The nanobody covered a largely helical surface of peptidyl-tRNA hydrolase, where glutamates and arginines lay among leucine and valine side chains, bordered by loops and a short stretch of strand. All structures and binding outcomes described here were computational predictions, and none was measured.

Target sequence: MVLITRKDLKLSSGKLAAQAGHAAVNCVLTARKLKPRLLEEWRNSGSRKIVCQVNNLEAMKRLYGEARELGLVTEMVKDAGRTEIPAGTITLLGIGPGPRRVIDELTGTLPLVK

Starting nanobody: EVQLLESGGGEVQPGGSLRLSCAASGFTVSTSMMSWYRQAPGKQREWVSTILSSGILVYAESVKGRFTISRDNAKNTLYLQMSSLRAEDTAVYYCAKRELLSSGGNYDFEYYWGQGTLVTVKP

Residues were numbered sequentially along each chain, without an antibody numbering scheme, and belong to the binder unless assigned to the target. Initially, CDR2 lay against target L70, V102 and E105, the framework met target E69, and CDR3 reached from target E66 to the adjoining loops. Each design was made from and compared with the best sequence so far, termed the reference.

## Design 1: M33R

Predicted binding was much stronger with M33R in CDR1. The methionine had rested against target L106, whereas the arginine formed a salt bridge with target E66, suggesting that this acidic site suited a positive charge. The pose also shifted, bringing W47 against target L70 and costing R98 its hydrogen bond to the target L106 backbone. This design became the reference.

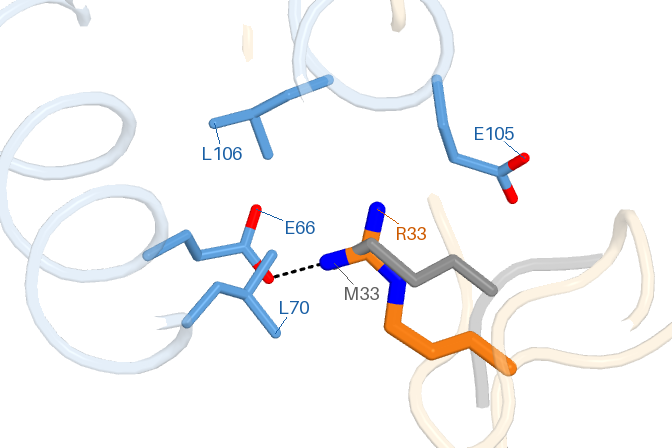
M33R beside target E66, L70, E105 and L106, with the old side chain gray, the new one orange and target residues blue. Throughout, dashed lines are the polar contacts of just the one model drawn; only those that persist from model to model count as bonds in the text.

## Design 2: S53M+D108R

S53M+D108R had a large negative predicted effect, and the binder could not be placed reliably. In the reference, the S53 backbone in CDR2 had hydrogen-bonded to target E105, and D108 in CDR3 had formed a salt bridge with target R62. Added bulk or reversed charge could each have been responsible.

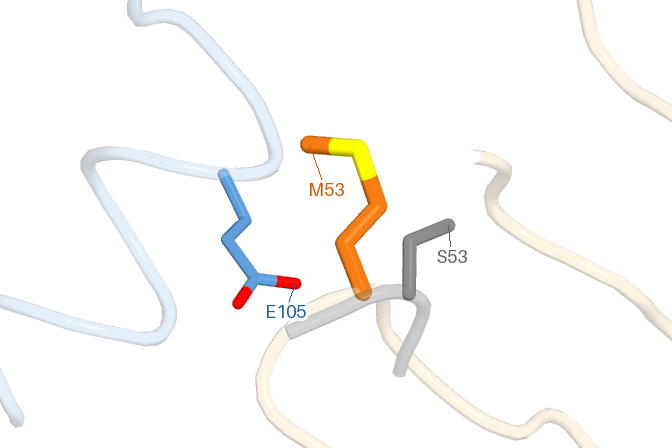
S53M beside target E105.

## Design 3: N106R

With N106R in CDR3, predicted binding was much weaker. The asparagine had hydrogen-bonded to target N55 and, through its backbone, to target R62. The binder adopted a different pose, leaving the arginine near the like-charged target K35. The original site probably accommodated a long, charged side chain poorly.

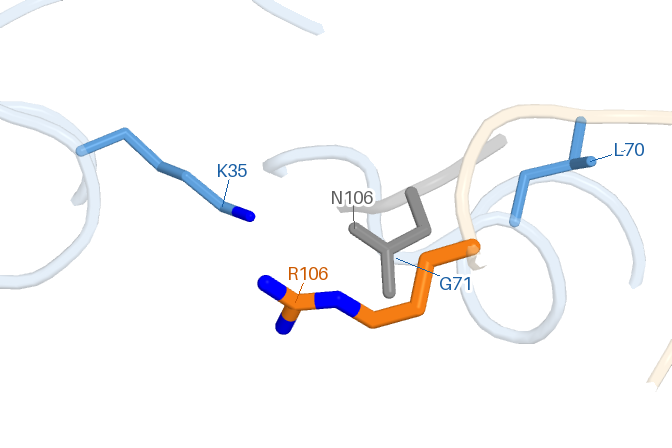
N106R with target K35, L70 and G71, the old binder superimposed on the new pose.

## Design 4: I56V+E110R

The predicted effect of I56V+E110R was positive. In CDR2, valine lay against target R101 as isoleucine had, while position 110 in CDR3 made no persistent target contact before or after. The contacts did not explain the gain, and neither mutation could be credited alone. Both were carried forward with M33R as the new reference.

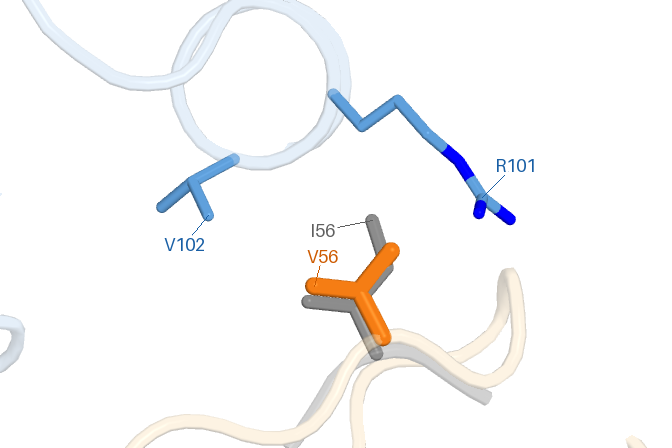
I56V beside target R101 and V102.

## Design 5: R33F

R33F made predicted binding much weaker. The phenylalanine settled against target E105 and L106 but gave up the salt bridge to target E66, and the N106 and Y107 backbones lost their hydrogen bonds to target R62. As with the original methionine, nonpolar contact appeared to be a poor substitute for charge pairing.

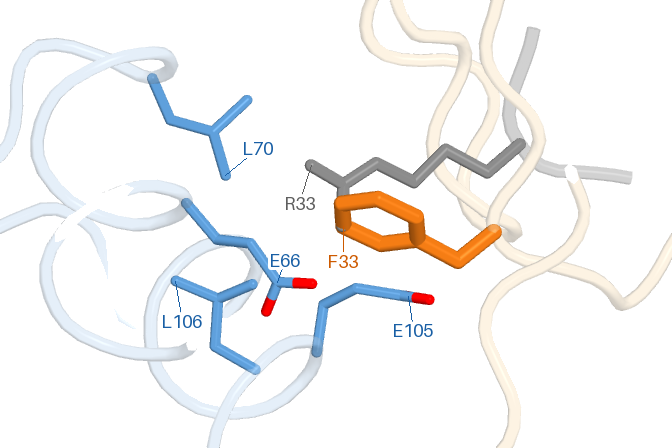
R33F among target E66, L70, E105 and L106.

## Design 6: S54D+S103P

Predicted binding was essentially unchanged by S54D+S103P, and the reference was kept. In CDR2, the aspartate gained a salt bridge with target R101 but also approached target E105, so attraction and repulsion may have cancelled. In CDR3, proline preserved the serine's packing and backbone hydrogen bond with target T109.

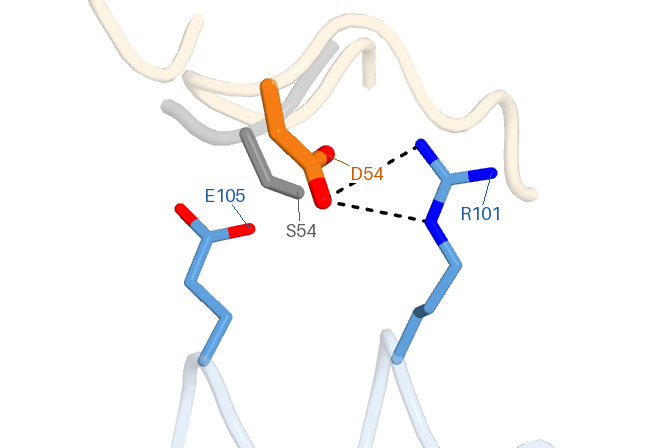
S54D near target R101 and E105.

## Design 7: L52N+N106R

For L52N+N106R, the predicted effect was strongly negative, with no dependable pose. L52 in CDR2 had packed against target V102 and E105, a role for which polar asparagine seemed ill suited. However, N106R had already been damaging alone, so the contribution of L52N remained unresolved.

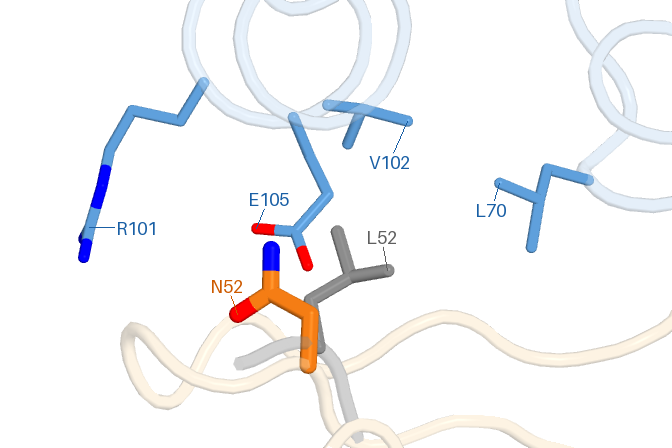
L52N overlaid on the reference pose, with target L70, R101, V102 and E105.

## Design 8: S53N

S53N was approximately neutral for predicted binding and was not retained. The serine's side-chain hydrogen bond to target E105 disappeared, while the backbone bond persisted. The hydroxyl therefore appeared dispensable, at least with another small polar residue in its place.

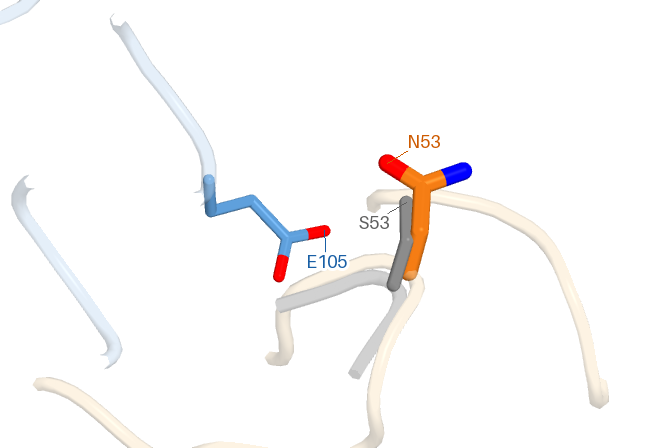
S53N beside target E105.

## Design 9: R98T

R98T, at the base of CDR3, gave far weaker predicted binding. The short, neutral threonine lost the salt bridge with target E66 and made no lasting target contact. Y107 also lost its hydrogen bond to that glutamate, and its new contacts with target A59 and L106 evidently did not compensate. R33 alone thus seemed insufficient at this acidic site.

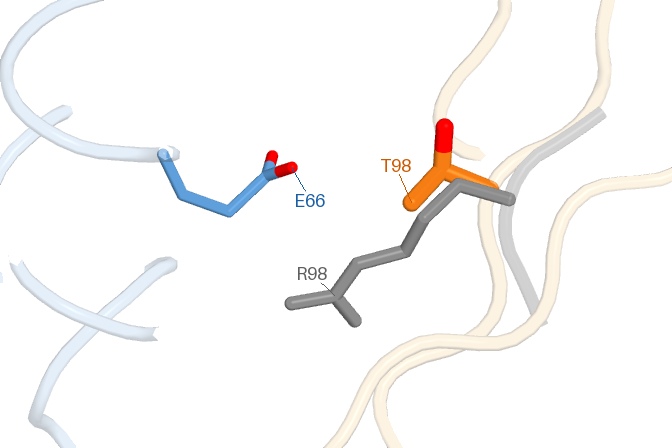
R98T near target E66.

## Design 10: G105A+D108E

The CDR3 mutations G105A+D108E left predicted binding about the same and were not adopted. Alanine kept the main-chain hydrogen bond with target N55 and added packing against target V54, N55 and P111. Glutamate only grazed target R62, losing the aspartate's salt bridge. The changes may have offset each other, or both may have mattered little.

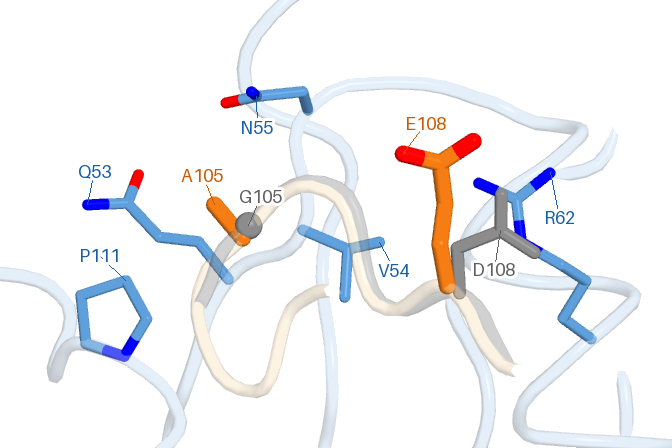
G105A+D108E with target Q53, V54, N55, R62 and P111.

## Design 11: N106H

N106H had a strongly negative predicted effect. Histidine still hydrogen-bonded to target N55, but the backbone bond to target R62 was lost. Together with N106R, this suggested that the compact asparagine helped seat CDR3 in a way that larger polar residues did not.

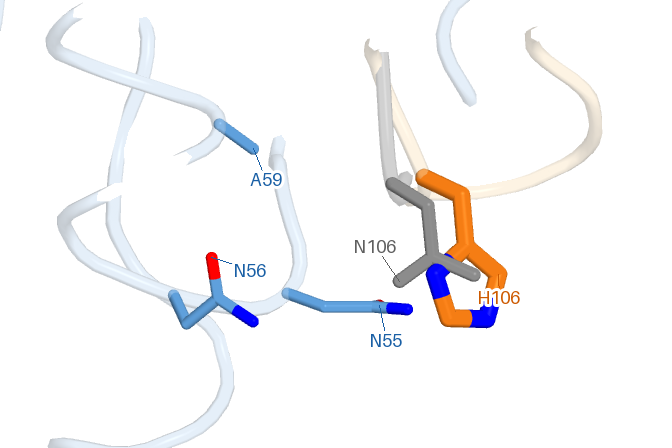
N106H beside target N55, N56 and A59.

## Design 12: V56W

With V56W, predicted binding was weaker. Tryptophan maintained the valine's contact with target R101, but across the interface N106 lost its hydrogen bonds to target N55 and R62. The bulky ring may have altered how the whole binder sat.

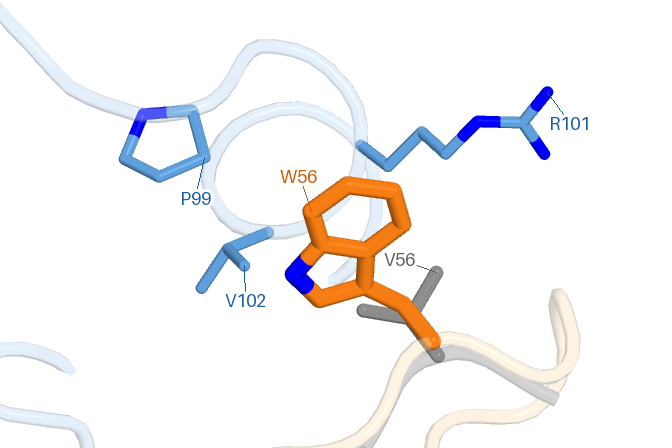
V56W near target P99, R101 and V102.

## Design 13: S53G+F109D

S53G+F109D greatly weakened predicted binding, and the binder's placement became uncertain. Glycine removed the hydroxyl that had bonded to target E105. Aspartate replaced a CDR3 ring that had lain against target R62 and E66, potentially putting a negative charge beside the glutamate. The tolerance of S53N made F109D the likelier cause, although neither mutation was tested alone.

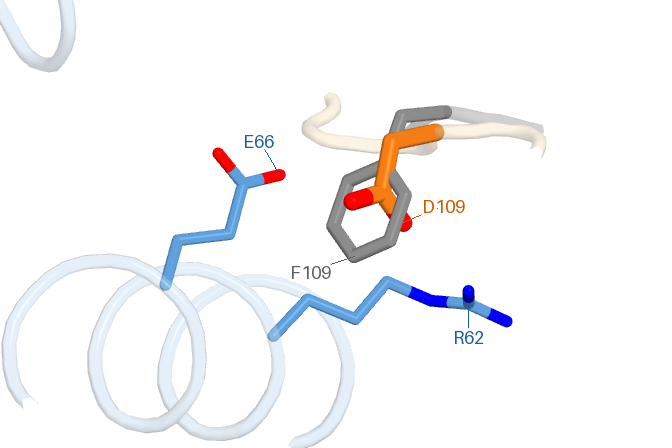
F109D beside target R62 and E66.

## Design 14: V58F+G105H

The combination V58F+G105H produced much weaker predicted binding. Phenylalanine in CDR2 pressed against target L70 and V102, which valine had only brushed, and histidine added packing against target Q53, N55 and P111. Meanwhile, Y37 lost its packing with target E69, as did W47 and T50 with target L70. One or both larger residues may have levered these neighbouring surfaces apart.

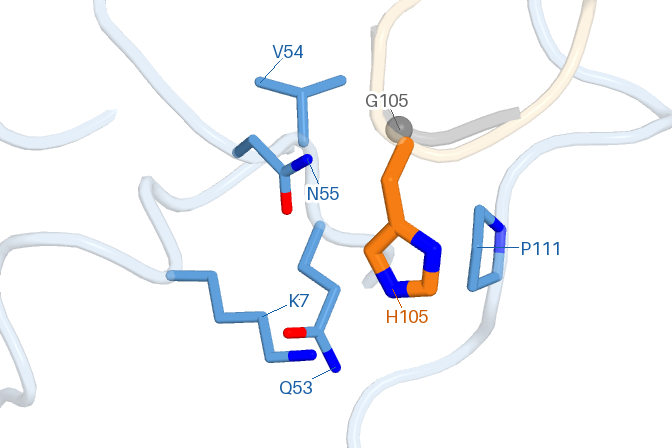
G105H among target K7, Q53, V54, N55 and P111.

## Design 15: R33A

The predicted effect of R33A was large and negative. Alanine could not supply the salt bridge to target E66, and no reliable pose emerged. This agreed with the preference for arginine over the uncharged methionine and phenylalanine.

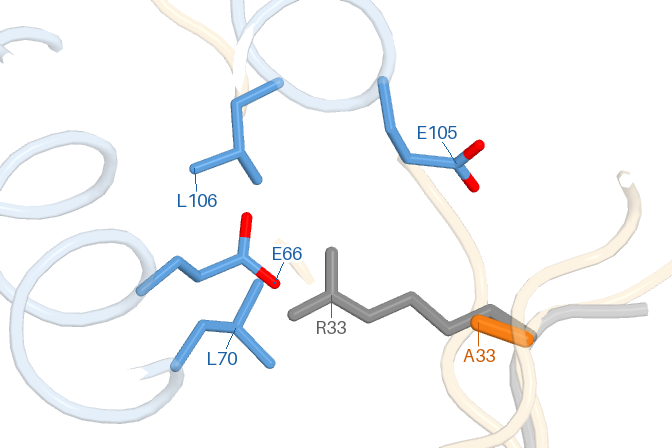
R33A overlaid on the reference pose, with target E66, L70, E105 and L106.

## Design 16: S54R+S103V

S54R+S103V made little difference to predicted binding, so the reference stood. Arginine, like serine, made only glancing contact with target R101 and E105, while valine lost the backbone hydrogen bond and close packing with target T109. As in design 6, both positions appeared permissive.

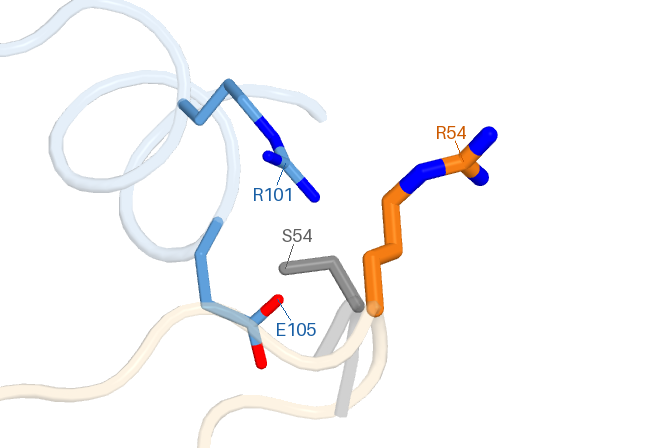
S54R near target R101 and E105.

## Design 17: R33F+M34V

With R33F+M34V in CDR1, predicted binding was far weaker, and the complex could not be modelled with confidence. M34 had made no persistent target contact. Removing the R33 salt bridge to target E66 could account for much of the decline, as in design 5, though an added effect of M34V was possible.

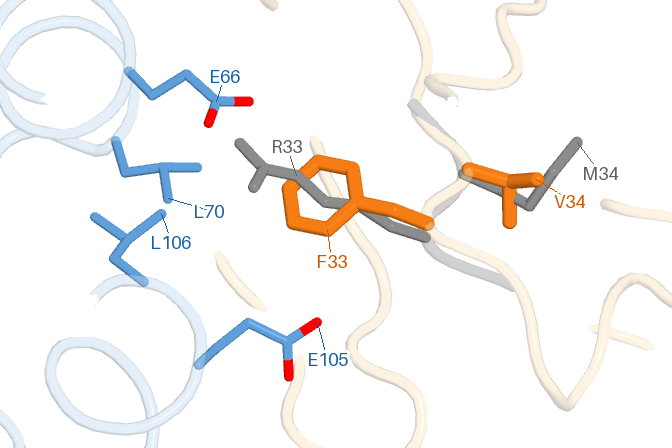
R33F+M34V overlaid on the reference pose, with target E66, L70, E105 and L106.

## Design 18: L52H

L52H sharply weakened predicted binding and left the pose unresolved. A flat, polar imidazole presumably could not reproduce the leucine's fit against target V102 and E105. Unlike design 7, this design isolated the sensitivity of position 52.

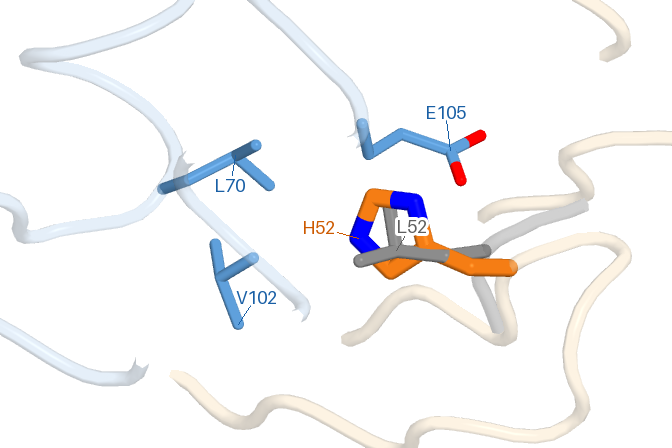
L52H overlaid on the reference pose, with target L70, V102 and E105.

## Design 19: L52V+Y107W

L52V+Y107W had a large negative predicted effect, without a trustworthy pose. Valine shortened the side chain that had reached target V102 and E105. Y107 in CDR3 had nestled against target R62, L63 and E66 and hydrogen-bonded to the glutamate; tryptophan was larger and lacked its hydroxyl. Either mutation could have disrupted the fit.

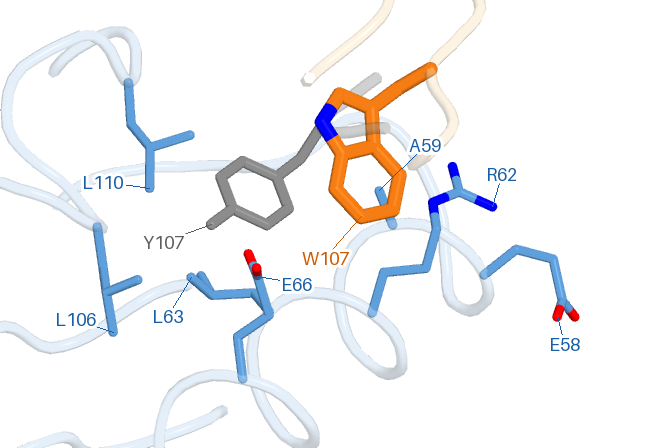
Y107W overlaid on the reference pose, with target residues including R62, L63 and E66.

## Overall best design and target preferences

The best sequence was design 4, which carried M33R+I56V+E110R. Its interface was modelled confidently, and its predicted binding was much stronger than that of the starting nanobody.

Final nanobody: EVQLLESGGGEVQPGGSLRLSCAASGFTVSTSRMSWYRQAPGKQREWVSTILSSGVLVYAESVKGRFTISRDNAKNTLYLQMSSLRAEDTAVYYCAKRELLSSGGNYDFRYYWGQGTLVTVKP

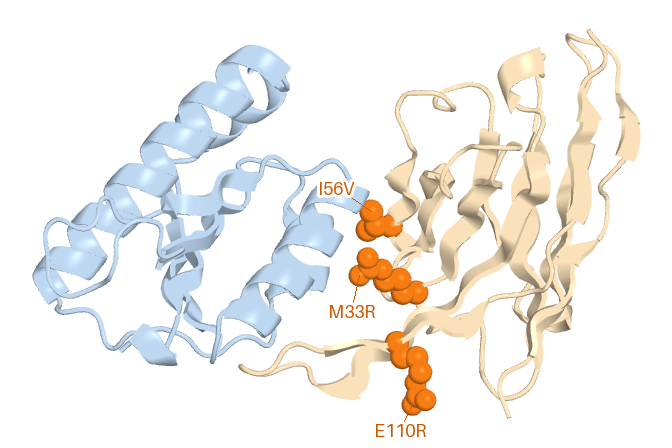
The final complex, with the target pale blue, the binder pale orange and side chains differing from the start as orange spheres.

The predictions favored arginine at both binder positions 33 and 98, paired with target E66. They also favored leucine at 52, against target V102 and E105, and asparagine at 106, hydrogen-bonded to target N55 and R62. Single mutations supported each of these preferences. Keeping the aromatic Y107 and F109 against target R62 and E66, and an acidic residue at 108, also appeared favorable, although that evidence came from paired mutations. V56 and R110 were favored as a pair, and Y37, W47 and T50 completed the modelled interface over target E69 and L70.

Positions 54 and 103 tolerated varied side chains, and position 53 accepted asparagine. The predictions disfavored uncharged residues at 33 or 98, histidine at 52, larger residues at 106, tryptophan at 56, and combined bulk at 58 and 105. Added packing did not improve predicted binding when it came at the expense of the salt bridges to target E66 or the existing fit of the loops and framework.